Editing a minibinder against bacterial RNA pyrophosphohydrolase

The target, bacterial RNA pyrophosphohydrolase: MTDETKSTLPYRPCVGVMLVNPHGLVFVGRRTDRQDTTEGRGDWWQMPQGGIDPGEAPDVAARRELYEETGVQSAELIGESRDWYHYDLPAELVGIAWKGRYCGQRQKWFVARFDGEESEIDLDGRPDHDAEFDAWQWVALETLPELIVPFKRDVYTRLVDEFAPLVQTLRS

The starting binder, 72 residues long: MSRREAVMARVEERIRGLPPEERPALLRRLRFLYDVAPDLPPDPEETREQHMRKYERLIDRLVEEELRRAAQ

Structure prediction before any mutation:
């Protein structure tokens, strides 16, 4: 739990999903932050994540966000982070971003075992949802901190440490 | 060169008008701001490009404010 010494505003509640295949590899998507260059593809790869709706349970939100961003329904939630992970907004955005309601994000993380075929993965098949990712891949768990945008690197490093034992059991 | 690298290189060049001891912290704050922007929802009918340009303009304004302060 984060000390409240810096802000009276709450953190925006979010979920994240570590989707793991039968080989113990983790799903990451490349954000659709298109650059106007011929060299431009998104530089960062991340696990699915998104906000929790009012009144929505975190595990329900995790399944919803996984589906919305990847099309995956054939997955079982098998683990949950012990605590929430936090990041603060830059000071210049407090009072502006998210209609000024939040000082940052807090994220509850889930591990999901992928039980489907890769053909189930569909980055742009939902009519009510703009595509979050324009590419995807399976990666080794320990590479995650190297792939994510720097300000999230601490969170990803800690997630790797927390979930490594569980992911290891999926390979055996 | 990525868009991110180009934006930050331009910022780094412009802030050479500030005292050297102030530059690293300002650059870190502005880089963090740029990197958070994609997590924020775009305004209605705003493209992703327009969304990012909005925060690039905010960064430009923040640099100008710091340069103006330092010149006083």
């Amino acid at each position: 739990m984060t000390d409240e010494t810096k802000s009276t505003l709450p953190y925006r509640p979010c979920v994240g999903v570590m989707l793991v295949n039968p080989h113990g590899l983790v799903f990451v998507g490349r954000r659709t932050d298109r650059q106007d260059t011929t060299e431009g593809r998104g530089d960062w790869w991340q696990m699915p994540q998104g906000g929790i709706d009012p009144g929505e349970a975190p595990d329900v939100a995790a399944r919803r966000e996984l589906y919305e961003e990847t099309g995956v329904q054939s997955a079982e939630l098998i683990g949950e982070s012990r605590d929430w992970y936090h990041y603060d907004l830059p000071a210049e955005l407090v009072g502006i971003a998210w209609k000024g309601r939040y000082c940052g994000q807090r994220q509850k993380w889930f591990v999901a075992r992928f039980d489907g075929e890769e053909s189930e993965i569909d980055l742009d098949g939902r009519p009510d949802h703009d595509a979050e990712f324009d590419a995807w891949q399976w990666v080794a768990l320990e590479t995650l901190p190297e792939l994510i945008v720097p300000f999230k690197r601490d969170v990803y490093t800690r997630l790797v440490d927390e979930f490594a034992p569980l992911v290891q059991t999926l390979r055996s | 060169m990525s868009r991110r690298e180009a934006v930050m290189a331009r910022v780094e060049e412009r802030i050479r008008g500030l005292p050297p001891e102030e530059r690293p912290a300002l650059l870190r704050r502005l880089r963090f701001l740029y990197d958070v922007a994609p997590d924020l929802p775009p305004d209605p009918e705003e493209t992703r490009e327009q969304h990012m340009r909005k925060y690039e303009r905010l960064i430009d304004r923040l640099v100008e404010e710091e340069l103006r302060r330092a010149a006083q």

The target site combines a hydrophobic surface (Leu89, Pro90, Leu93, Ile96, Ala97, Trp98, Val149, Phe151) with basic residues, including Arg31, Arg34, Lys99 and Lys152, and the acidic Glu92. The binder meets it mainly through helix 2, the following loop and helix 3. None of these binders was made or assayed, so all structures and outcomes are predictions. Every edit is to the binder, and each mutant is built on and compared with the best design so far, the incumbent.

We begin with p.Arg4Lys + p.Arg48Ala + p.Glu49Gln. Arg4 in helix 1 rests on target Trp44; in helix 3, Arg48 lies near the like-charged target Arg31, and Glu49 has no steady partner. Bearing these substitutions, the binder is predicted to bind less strongly. It cannot be placed reliably, so contacts offer no explanation.

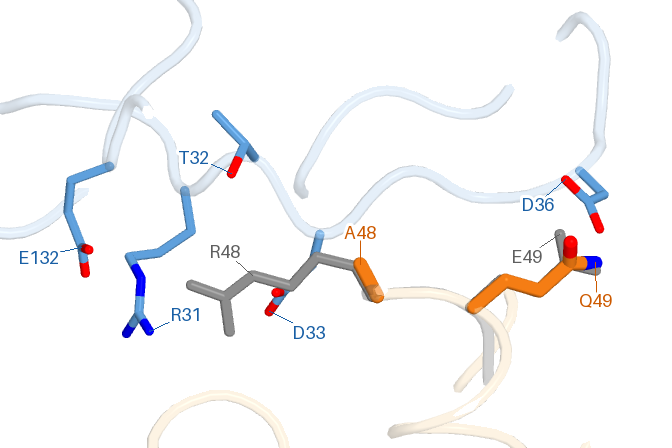
The edits p.Arg48Ala + p.Glu49Gln overlaid on the incumbent's pose near target Arg31 and Asp33, with old side chains gray, new ones orange and target residues blue. In every panel, a dashed line is a polar contact in that particular model; the text follows the consensus of the predictions, so the two can differ.

In p.Leu33Lys + p.Leu40Phe + p.Pro41Ala, Leu33 of helix 2 starts against target Pro90, Glu92 and Leu93, while loop residues Leu40 and Pro41 share target Trp98. The predicted effect on binding is a large reduction. No dependable pose emerges, but burying lysine against a hydrophobic surface is one plausible cost.

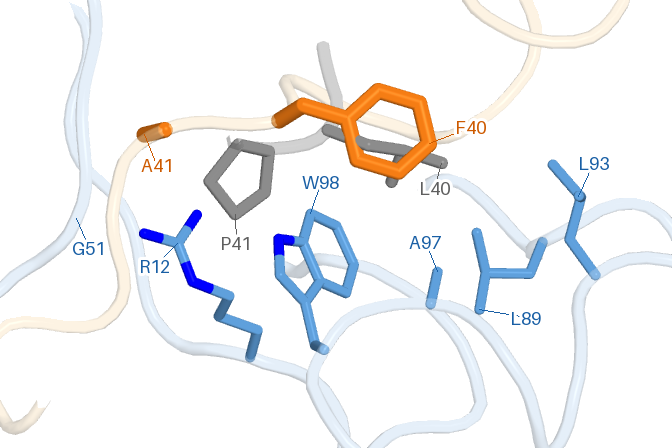
The edits p.Leu40Phe + p.Pro41Ala near target Ala97 and Trp98.

Next, p.Asp35Glu + p.Val36Ile enlarges two helix 2 residues that touch target Phe151 and, respectively, Val149 and Pro90. In the model, the pair seems unfavorable to binding. The pose is uncertain; perhaps this face has little spare room.

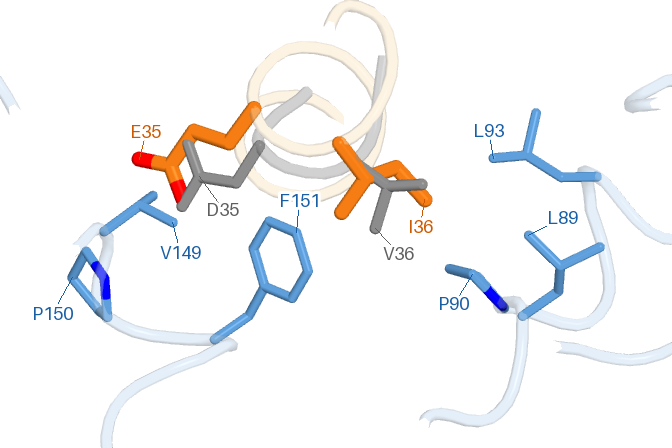
The edits p.Asp35Glu + p.Val36Ile near target Pro90, Val149 and Phe151.

Also in helix 2, p.Phe32His + p.Pro38Glu replaces a ring lying on target Leu89, Pro90 and Phe151 and a proline whose backbone hydrogen-bonds to target Arg31. The pair appears to boost predicted binding greatly, and this mutant becomes the incumbent. In a shifted pose, His32 takes over from binder Asp39 in hydrogen-bonding to target Tyr87, Glu38 only grazes target Arg31, and binder Val36 reaches target Leu93. A smaller, polar ring may seat the helix better, though neither edit is tested alone.

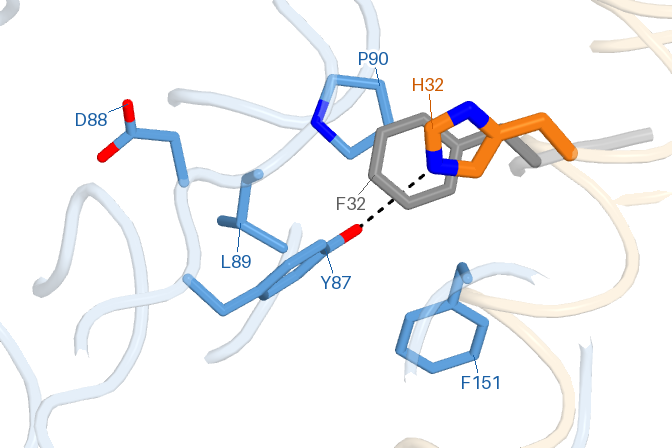
The edit p.Phe32His beside target Tyr87, Pro90 and Phe151.

With p.Arg29Leu + p.Leu40Phe + p.Pro44Ala, the old contacts are a salt bridge from helix 2's Arg29 to target Glu92, Leu40 against target Ala97 and Trp98, and Pro44 brushing target Lys99. So edited, the binder is expected to bind far less strongly. The pose moves, and Leu29 and Phe40 keep their neighbors while Ala44 has none. The lost salt bridge or the bulkier ring could be responsible.

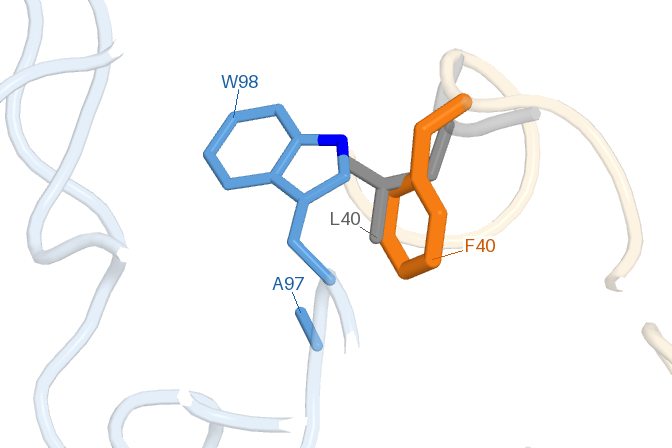
The edit p.Leu40Phe beside target Ala97 and Trp98.

The mutant p.Arg3Lys + p.Leu40Ile + p.Leu58Asp changes Leu40 again, plus Arg3, which touches target Gln35, and helix 3's Leu58, which skims target Glu92, Leu93 and Ile96. Against the incumbent, the computed effect is a large reduction. Lys3 and Ile40 retain their partners, so suspicion falls on Asp58, a negative charge near an acidic and hydrophobic patch.

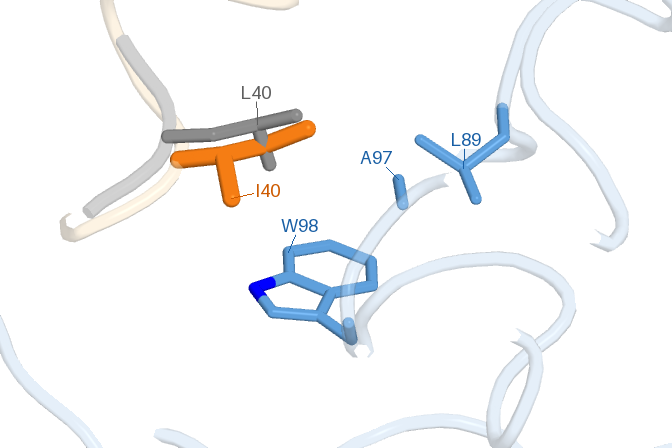
The edit p.Leu40Ile with target Leu89, Ala97 and Trp98.

In p.Val36Met + p.Glu45Ile, Val36 starts among target Pro90, Leu93 and Phe151, and the loop's Glu45 pairs with target Lys99. These edits seem strongly unfavorable to predicted binding. Met36 trades target Leu93 for Leu89 as the pose shifts, and Ile45 loses the salt bridge. Crowding and the missing charge may both contribute.

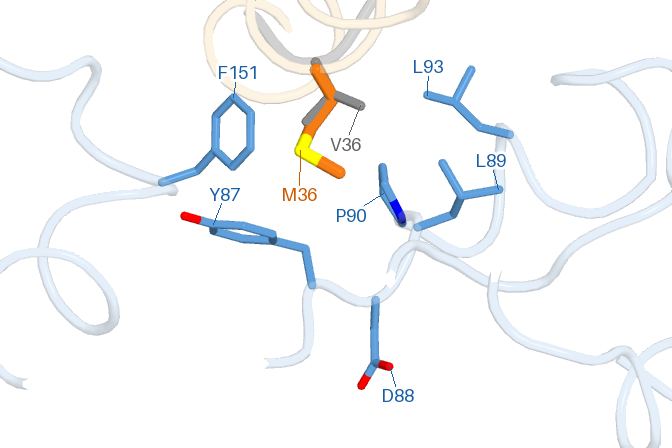
The edit p.Val36Met among target Leu89, Pro90, Leu93 and Phe151.

Now take p.Met1Arg + p.His32Arg + p.Tyr55Phe. Met1 grazes target Glu39, His32 bonds to target Tyr87, and Tyr55 in helix 3 covers target Leu93 and Ile96. The set appears to compromise modelled binding. Phe55 adds target Ala97, but Arg32 gives up target Tyr87 and Phe151, suggesting that a long charged chain substitutes poorly for a compact ring.

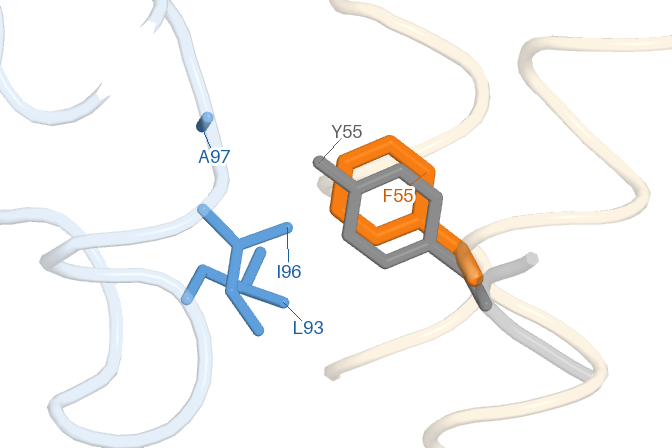
The edit p.Tyr55Phe with target Leu93, Ile96 and Ala97.

For p.Arg4Glu + p.Arg29Tyr + p.Leu40Ile, the old target partners are, in turn, Trp44 (faintly), Glu92, and Ala97 with Trp98. Bearing these edits, the binder has about the same predicted strength, and the incumbent stays. Glu4 forms a salt bridge with target Arg41, Tyr29 hydrogen-bonds to target Glu92, and Ile40 loses target Ala97. Gains and losses may cancel.

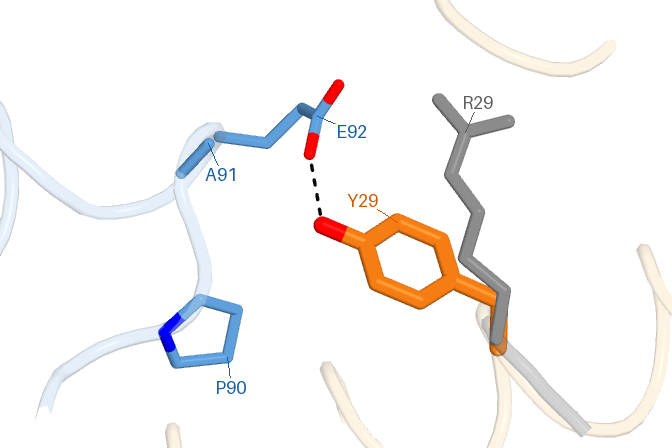
The edit p.Arg29Tyr beside target Pro90, Ala91 and Glu92.

The mutant p.Arg3Tyr + p.Arg4Pro + p.Arg48Glu removes three arginines: Arg3 on target Gln35, Arg4 near target Trp44, and Arg48 against target Arg34 and Gln35. The predicted effect is a steep reduction. Glu48 pairs with target Arg34 but approaches the acidic target Asp33. That repulsion, or proline disturbing helix 1, might explain the loss.

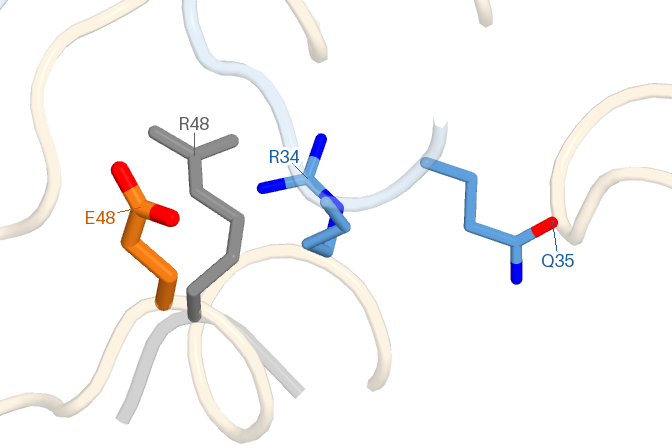
The edit p.Arg48Glu beside target Arg34 and Gln35.

In p.Leu40Arg + p.Leu58Gln, the first leucine lies on target Ala97 and Trp98 and the second borders target Glu92, Leu93 and Ile96. The pair seems highly unfavorable to computed binding. No trustworthy pose results; polar replacements probably suit these largely hydrophobic surfaces poorly.

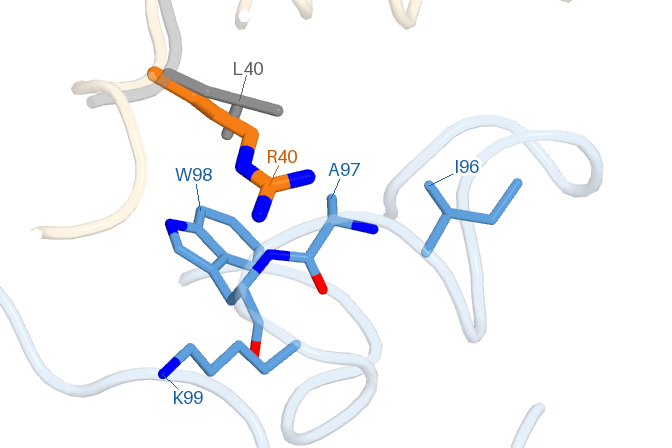
The edit p.Leu40Arg overlaid on the incumbent's pose near target Ala97 and Trp98.

Consider p.Asp39Tyr + p.Asp43Glu + p.Tyr55Arg. Asp39 in helix 2 forms salt bridges with target Arg31 and Lys152, Asp43 touches target Lys99, and Tyr55 covers target Leu93 and Ile96. The combination appears to compromise predicted binding severely. In an altered pose, Tyr39 hydrogen-bonds to target Gln46 and Gln49, Glu43 adds target Trp98, and Arg55 has no steady partner. The new contacts probably cannot repay the lost salt bridges and ring packing.

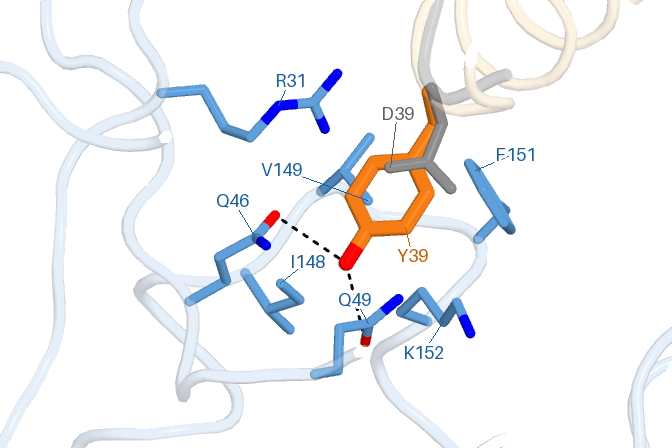
The edit p.Asp39Tyr among target Arg31, Gln46, Gln49 and Lys152.

With p.Ser2Asn + p.Glu38Asp + p.Leu40Met, Ser2 and Glu38 start in light contact with target Glu39 and Arg31 respectively, and Leu40 on target Ala97 and Trp98. The binder is expected to bind about as strongly, so these edits are not kept. Asn2 remains peripheral, Asp38 bonds to target Arg31 through its backbone, and Met40 preserves leucine's contacts, suggesting that a flexible hydrophobic chain fits there.

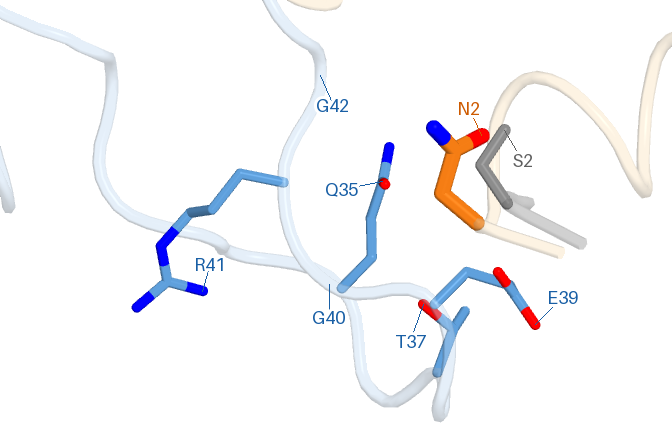
The edit p.Ser2Asn near target Glu39, Gly40, Arg41 and Gly42.

In p.Pro41Ala + p.Tyr55Phe + p.Leu62Met, Pro41 initially grazes target Trp98, Tyr55 covers target Leu93 and Ile96, and helix 3's Leu62 touches target Glu92. The predicted effect is an improvement, making this the incumbent. The pose shifts: Ala41 makes a backbone hydrogen bond to target Trp98, Phe55 adds target Ala97, and Met62 keeps its partner. Replacing proline frees a backbone NH and may let the loop settle. Both Ala41 and Phe55 also occur in losing mutants, so accompanying edits matter.

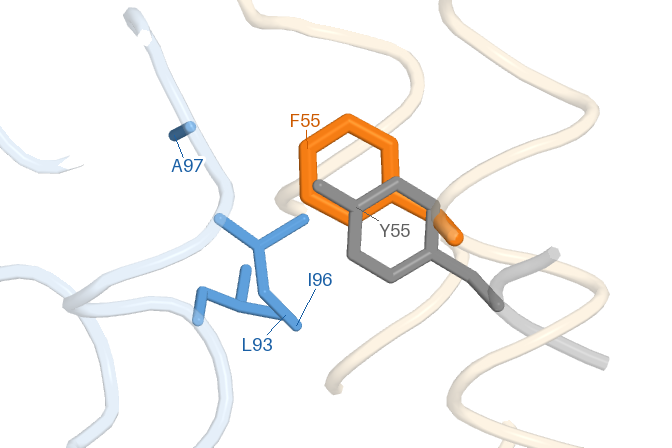
The edit p.Tyr55Phe against target Leu93, Ile96 and Ala97.

For p.Arg4Glu + p.Leu40Tyr + p.Glu45Met, Arg4 now has no steady contact, Leu40 lies on target Leu89 and Trp98, and Glu45 pairs with target Lys99. The set seems very unfavorable to modelled binding. Glu4 pairs with target Arg41 and Tyr40 reaches target Gln105, but Met45 loses the salt bridge. That loss and the ring at position 40 are both plausible causes.

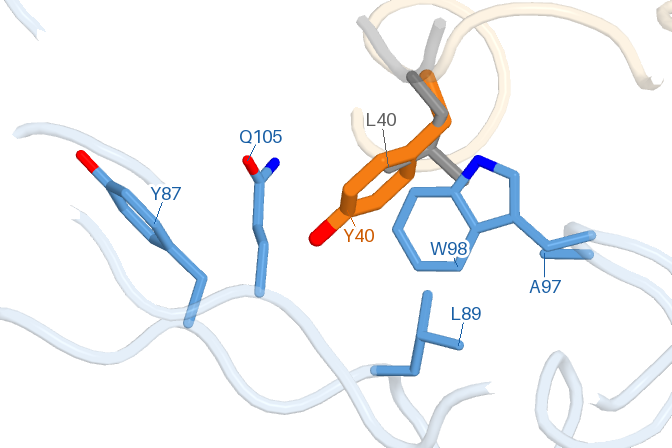
The edit p.Leu40Tyr among target Leu89, Trp98 and Gln105.

The mutant p.Pro42Lys + p.Glu66Ala alters a loop residue and a helix 3 residue, neither in steady contact with the target. It appears to compromise predicted binding. Lys42 gains a salt bridge to target Glu69, but binder Ala41 loses its hydrogen bond and binder Phe55 leaves target Ile96 and Ala97. Pro42 may help by shaping the loop.

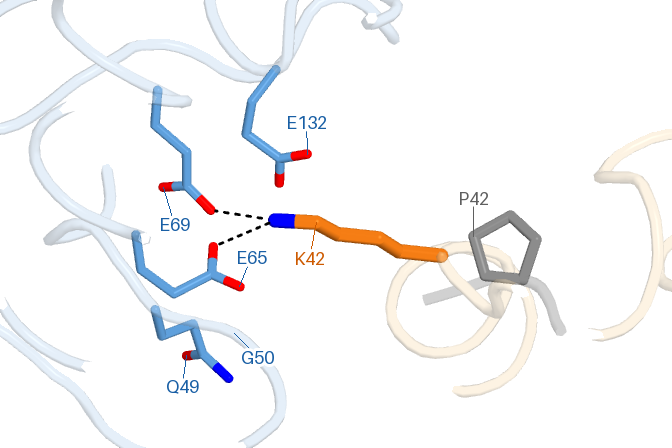
The edit p.Pro42Lys near target Glu65 and Glu69.

The best design overall carries p.Phe32His + p.Pro38Glu + p.Pro41Ala + p.Tyr55Phe + p.Leu62Met. Its interface is modelled with confidence, and it is predicted to bind far better than the start.

Its sequence: MSRREAVMARVEERIRGLPPEERPALLRRLRHLYDVAEDLAPDPEETREQHMRKFERLIDRMVEEELRRAAQ

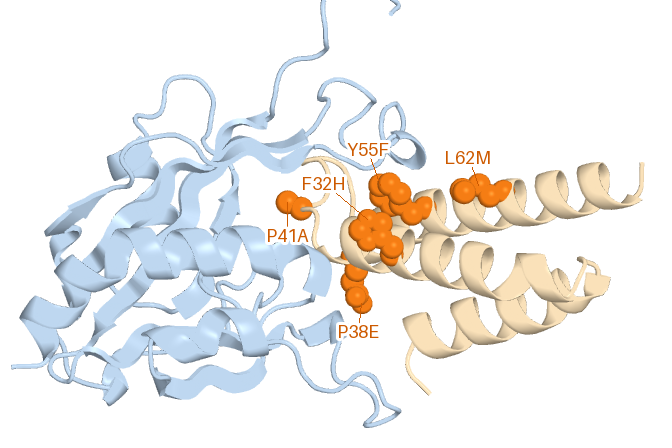
The final complex, with the target pale blue, the binder pale orange and side chains that differ from the start as orange spheres.

Since edits always come in groups, preferences at single positions are inferences. On binder helix 2, the predictions favor a compact ring, His32, against target Phe151, with Asp35 alongside and hydrophobic Leu33 and Val36 over target Pro90 and Leu93. In the loop, they favor a nonaromatic hydrophobic residue at 40 and an Ala41 backbone bond, both engaging target Trp98, with Pro42 retained. On helix 3, they favor hydrophobic Phe55 and Leu58 around target Ile96.

Around this core, the predictions favor complementary charges: binder Asp39 with target Arg31, Arg34 and Lys152, binder Glu38 with target Arg41, binder Glu45 with target Lys99, and binder Arg29, or another hydrogen-bond donor, with target Glu92. They argue against charges at binder positions 33, 40, 55 and 58, larger residues at 36, rings at 40, and giving up the acids at 39 or 45, even when new contacts appear in exchange.